Reshaping a nanobody against acyl carrier protein

The target is acyl carrier protein from Pseudomonadota: MMSIIEELQPIFRSVFEDTGLIVTREMSANDVENWDSLNHITLIVEIELHTGLTLTTEDLMNLANVGDFIDMLESKGFIPNGAG

The starting binder is this nanobody, numbered sequentially like the target: QVQLVESGGGLVQAGDSLRLSCAASGRYSDIEAMGWFRQAPGKERERVASIDVSDGRTDYADSVKGRFTISRDNAKRTLYLQMNTLKPEDTAVYYCAAVTVGYQLYWGQGTQVTVSS

A model of the two together, with the target as the first chain:
């Protein structure tokens, strides 16, 4: 069984070029050296590709950390591959 | 909040040029990066071009290098995409995006570009 964080961790590592990055629910852009504004856009687009979701401006408003982002993905119907 | 409105799309012939505009309003001074993205029906949204506000660094998808130019007019609060030598493969809805301080991401509603042969 794989959590959403475990499933998305390779994407975070690839976008931020940090193979040792450990994603947590409390993590935010302030915690990651390469999480700049351009890589933020890249992260969102890569997650859309992975999940098949379209993330609107409203979906992305007021997210403070990775945990909020994951909760939003779940609310839009994303189910991790290992949940079955 | 930031609002983004794209314009300048339309139907053109292969080889033509178009200039897209993205008017930004609201907390414009908070914007740290902007970009153009596109999505053809049945395909993923892909980055076309992006610009870092602080240092002016630009980045382009390989498919548009040498044909497209991203630029900003800070006084008009407008992002541009100059698209030269258009191909049918450039047909898509083009979206403007902006990231603000605190990493809030905003998308425009898109403008259709259709390139016929």
């Amino acid at each position: 069984m794989m959590s959403i964080i475990e499933e998305l961790q390779p994407i975070f590592r690839s976008v931020f070029e940090d193979t040792g990055l450990i994603v947590t629910r409390e993590m935010s852009a302030n915690d990651v050296e390469n999480w700049d504004s351009l890589n933020h856009i890249t992260l969102i687009v890569e997650i859309e590709l992975h999940t098949g979701l379209t993330l609107t401006t409203e979906d992305l408003m007021n997210l403070a950390n990775v945990g909020d982002f994951i909760d939003m993905l779940e609310s839009k119907g994303f189910i991790p591959n290992g949940a079955g | 909040q930031v609002q983004l409105v794209e314009s300048g799309g339309g139907l053109v012939q292969a080889g033509d040029s178009l200039r897209l505009s993205c008017a930004a309003s609201g907390r414009y001074s908070d914007i740290e990066a902007m970009g153009w993205f596109r999505q053809a029906p049945g395909k993923e949204r892909e980055r076309v071009a992006s610009i870092d506000v602080s240092d002016g660094r630009t980045d382009y998808a390989d498919s548009v290098k040498g044909r497209f130019t991203i630029s900003r007019d800070n006084a008009k609060r407008t992002l541009y995409l100059q698209m030269n030598t258009l191909k049918p493969e450039d047909t898509a809805v083009y979206y403007c995006a902006a990231v603000t301080v605190g990493y809030q991401l905003y998308w425009g509603q898109g403008t259709q570009v259709t390139v016929s042969s």

All structures and binding outcomes here are computer predictions, not measurements.

Is the E32G/Q104N variant predicted to bind more strongly or more weakly? More strongly. In CDR1, glycine gives up the glutamate's hydrogen bond to target S37. In CDR3, Q104 only grazes target T57 and M61, while the shorter asparagine rests against M61 and hydrogen-bonds to the N62 backbone. Elsewhere, the backbone of binder T100 bonds to target S37, binder Y106 meets target M61, and binder W107 bonds to the target's L55 backbone. CDR3 seems better seated, though neither substitution can take sole credit. This becomes the template, the design on which new variants are built.

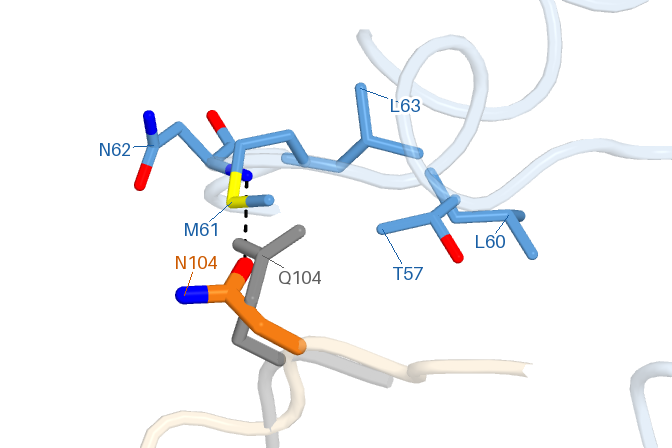
Q104N near target T57, M61 and N62, with the old side chain gray, the new one orange and target residues blue. Dashes in these pictures mark polar contacts in a single prediction; a bond that most other predictions lack is treated as absent in the text.

Up, down or flat: predicted binding after Y103P/N104G? Far down, with no reliable binding pose. Binder Y103 lies against target A29, W35, D36, S37 and H40, and hydrogen-bonds to the W35 backbone. Proline cannot replace that broad ring, and glycine has no amide side chain to reach target N62.

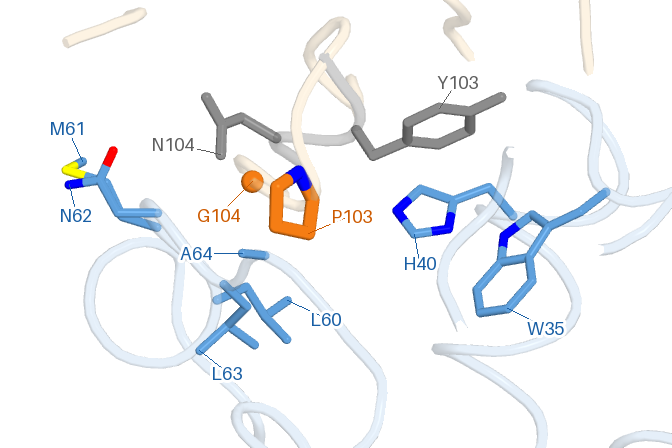
Y103P/N104G beside target W35, H40, M61 and N62.

What happens to predicted binding with A33Y/V99I? It gets much weaker. In the template, A33 of CDR1 nestles against target S37 and L38, and V99 of CDR3 against S37, H40 and I41. Both substitutions add bulk, which may crowd this stretch of target helix.

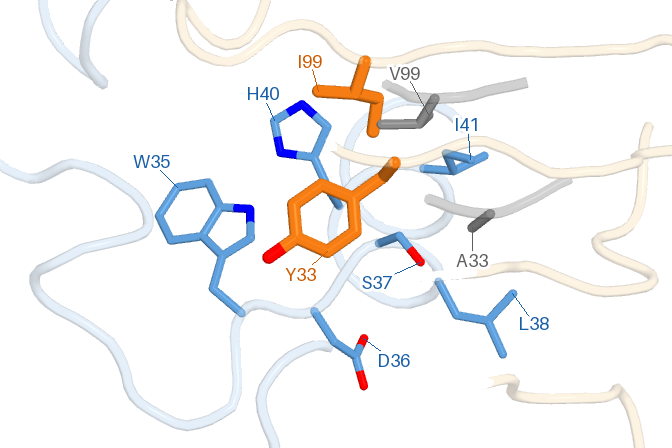
A33Y/V99I near target S37, L38, H40 and I41.

Stronger or weaker, as modelled, with A33F/M34P/V99T? Much weaker. Phenylalanine puts a ring in alanine's small space, and threonine brings a hydroxyl toward the hydrophobic target I41. Binder M34 only brushes I41, but proline could distort the backbone there. Any of these might be responsible.

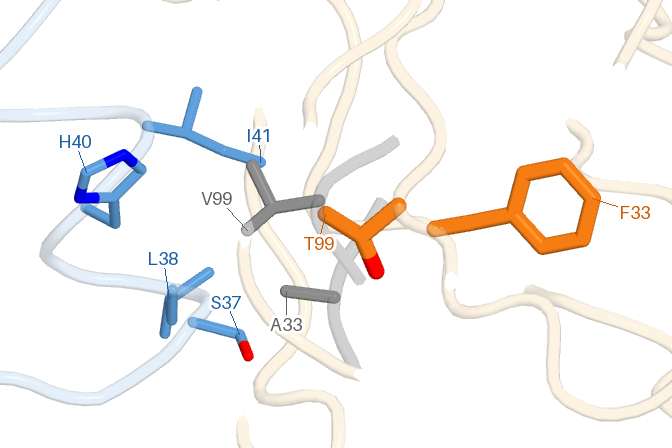
A33F and V99T, overlaid on the template's pose, near target S37, L38, H40 and I41.

Does T100D/L105E send predicted binding up or down? Sharply down. Binder L105 sits among target I41, I44 and L60, a greasy patch where burying a glutamate should be costly. Binder T100 bonds to target S37 through its backbone, so the aspartate's effect is harder to judge, though it adds negative charge facing an acidic protein.

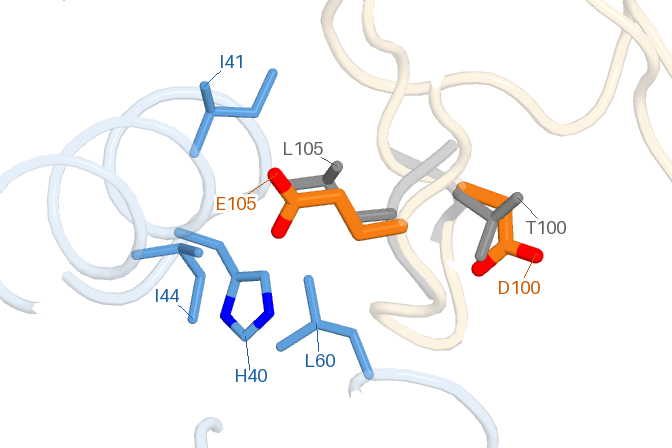
T100D/L105E with target H40, I41, I44 and L60.

What should we expect from Y103F alone? Much weaker predicted binding, without a dependable pose. The ring remains, and only the hydroxyl goes. This suggests that the tyrosine's hydrogen bond to the target's W35 backbone helps hold CDR3 in place.

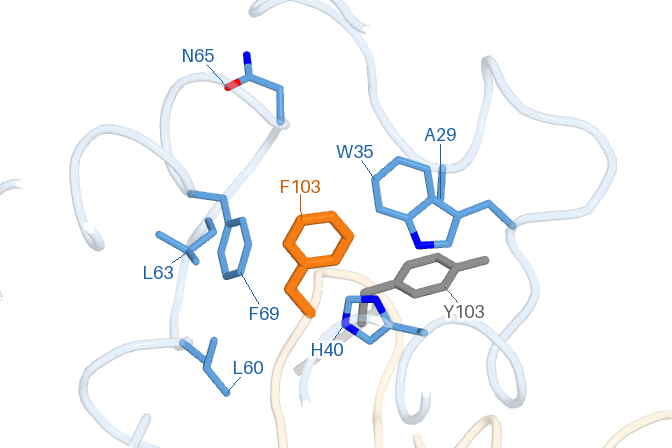
Y103F among target A29, W35, H40 and L60.

Is G32A/A33P/N104V predicted to be stronger or weaker? Far weaker. Valine cannot make the side-chain hydrogen bond from binder position 104 to target N62. Alanine and proline also restrict the CDR1 backbone beside target S37 and L38, so the trouble could lie in either loop.

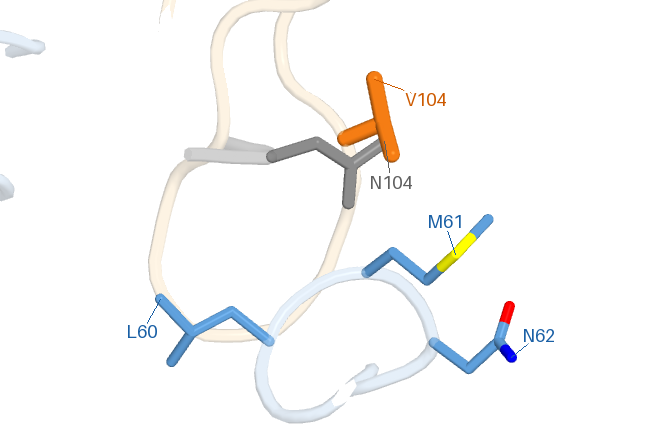
N104V next to target L60, M61 and N62.

Which way does modelled binding move after D52Y/V99S/Y106N? Steeply down. D52, in CDR2, is close to the like-charged target D36, so removing its charge might seem helpful. But tyrosine is much bulkier, serine offers less surface to target I41, and asparagine removes the ring lying on target T57 and M61. Any relief of repulsion is hidden.

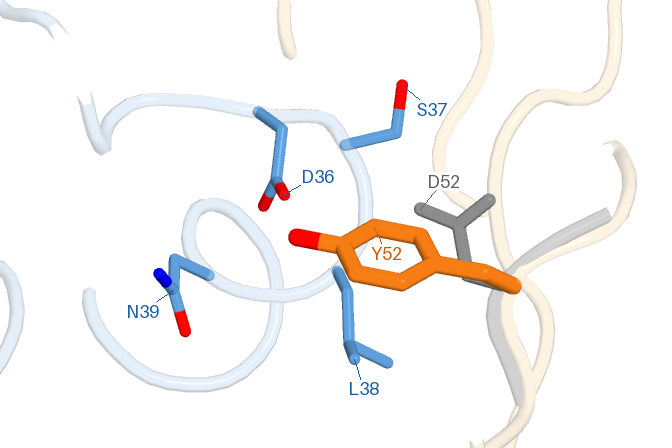
D52Y, superimposed on the template's pose, near target D36, S37, L38 and N39.

What happens to the prediction if we go with R57Y/Y103N? Binding gets far weaker. R57, in CDR2, forms a salt bridge with target D36 that a neutral tyrosine cannot keep. At binder position 103, asparagine is polar but probably too short to fill the space between target W35 and H40.

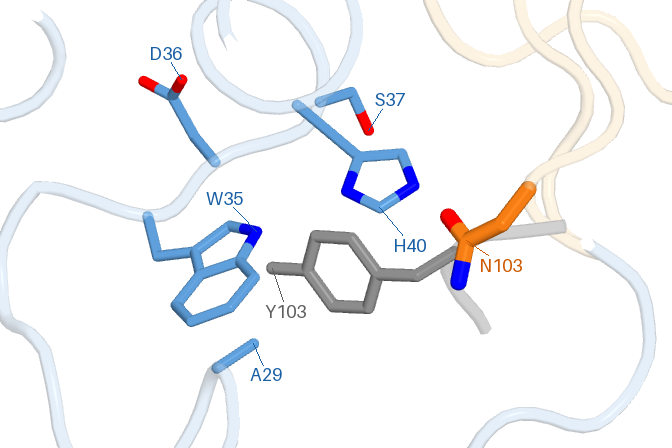
Y103N beside target A29, W35, D36, S37 and H40.

Stronger or weaker: how is L105M expected to bind? Stronger. Methionine stays against target I44 and L60, although leucine's contact with I41 and its backbone hydrogen bond to T57 disappear. Binder R57 gains contact with target L38, while the backbone of binder Y103 loses its bond to target H40. The contacts alone don't explain the gain, but a flexible, unbranched chain may fit this hydrophobic patch more comfortably. L105M joins the template.

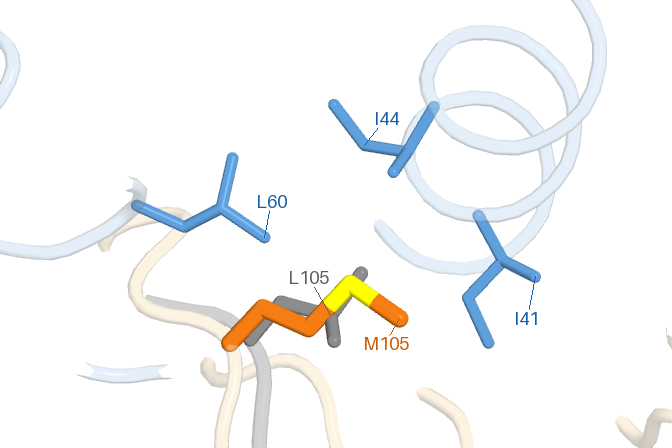
L105M with target I41, I44 and L60.

Up, down or flat for predicted binding with Y106F? About flat. Phenylalanine rests on target T57 and M61 just as tyrosine does, so the ring appears sufficient here and the hydroxyl dispensable. The template keeps Y106.

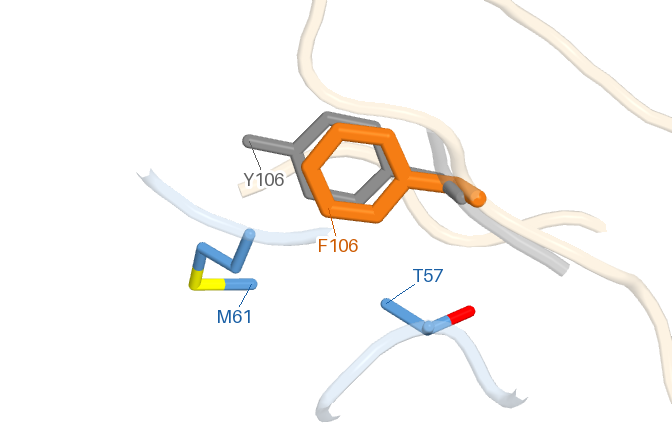
Y106F against target T57 and M61.

What does R57N/Y103F do to modelled binding? It weakens it greatly, leaving no convincing pose. Asparagine lacks arginine's charge for target D36 and its long reach along L38, and phenylalanine cannot bond to target W35. Since Y103F was damaging alone on the previous template, this says little about binder R57 itself.

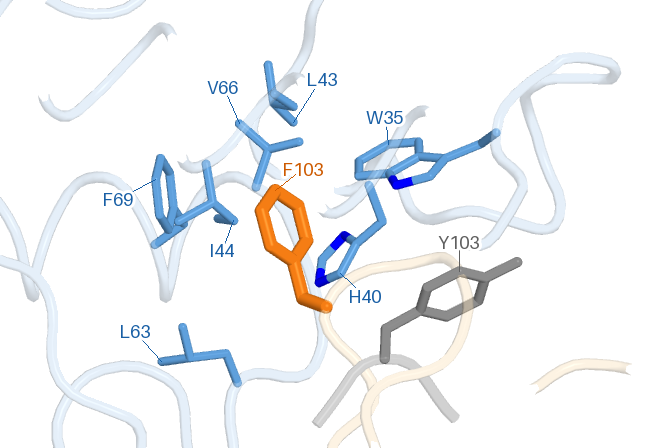
Y103F near target W35, H40, L43 and I44.

Is I51V/Y103F predicted to bind more strongly or more weakly? More weakly, though this time a pose survives. Position 51, in CDR2, only skims target L38 with either side chain. F103 still touches target A29, W35 and H40, adding S28 and a backbone bond to H40. However, it loses D36, S37 and the hydrogen bond to W35, and binder T100 lets go of target S37. The hydroxyl again seems useful, though the contacts don't show why this drop is milder.

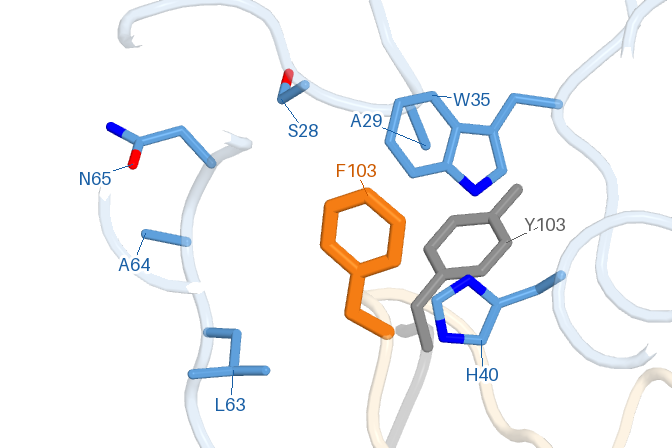
Y103F alongside target S28, A29, W35 and H40.

Where does predicted binding go after A33L/I51E/V101S? A long way down. Leucine enlarges binder position 33 against target S37 and L38. Binder I51 and V101 hardly reach the target, but making them charged or polar could unsettle their own loops. The effects can't be separated.

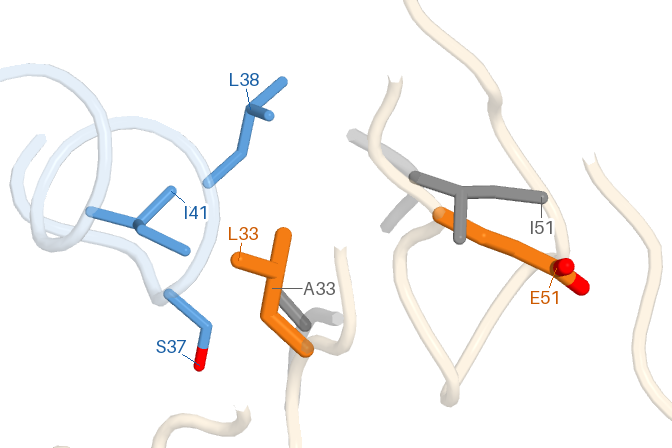
A33L/I51E near target S37, L38 and I41.

What happens to computed binding with S54N/T58N/D59F? It improves. None of these CDR2 positions makes steady contact with the target, before or after. The visible gain is in the binder's framework, where R47 now leans on target V45. The effect is presumably indirect, perhaps a small shift in seating or the removal of a negative charge, and no single substitution can be credited. All three enter the template.

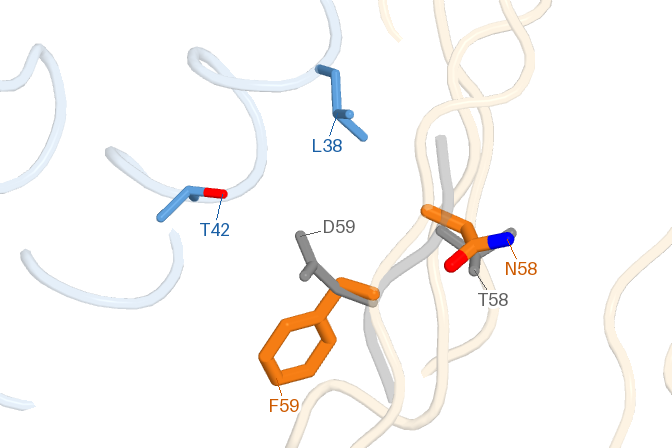
T58N and D59F with target L38 and T42.

Stronger or weaker, by prediction, with R57N/N104Y? Much weaker. Binder position 57 gives up its salt bridge to target D36, while a large ring replaces the compact amide that bonds to target N62. Either change could unseat the binder, so the template stays as it is.

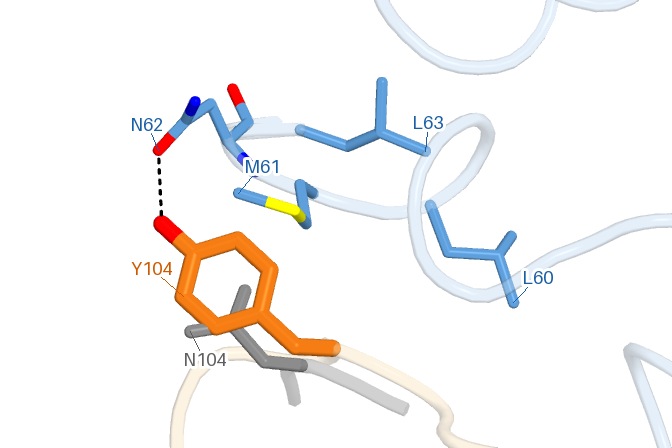
N104Y beside target L60, M61, N62 and L63.

The best design carries E32G/S54N/T58N/D59F/Q104N/L105M. It has a confidently modelled interface and is predicted to bind far better than the starting nanobody.

Its sequence is: QVQLVESGGGLVQAGDSLRLSCAASGRYSDIGAMGWFRQAPGKERERVASIDVNDGRNFYADSVKGRFTISRDNAKRTLYLQMNTLKPEDTAVYYCAAVTVGYNMYWGQGTQVTVSS

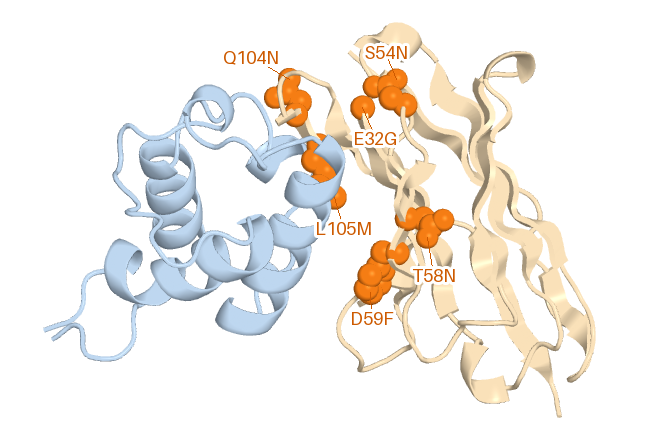
The final complex, with the target pale blue, the binder pale orange and side chains that differ from the start as orange spheres.

For this target, the predictions favor an interface built around CDR3. The clearest preferences come from single substitutions: tyrosine at binder position 103, with its hydroxyl reaching the target's W35 backbone; methionine over leucine at 105, against target I44 and L60; and either tyrosine or phenylalanine at 106, over target T57 and M61.

Combined substitutions suggest, less firmly, keeping a compact hydrogen-bonding asparagine at binder position 104 for target N62, a positive arginine at 57 for target D36, and small nonpolar A33 and V99 against the target helix from S37 to I41. The modelled framework contributes too, though it is never varied: binder F37 covers target I41 and V45, binder R45 pairs with target E48, binder R47 bonds to target T42, and binder W107 lies along target L55 to T57.

The predictions argue against losing the hydroxyl at binder position 103. More tentatively, they discourage bulk at 33, charge at 105, prolines in the contacting loops and removal of the arginine facing target D36.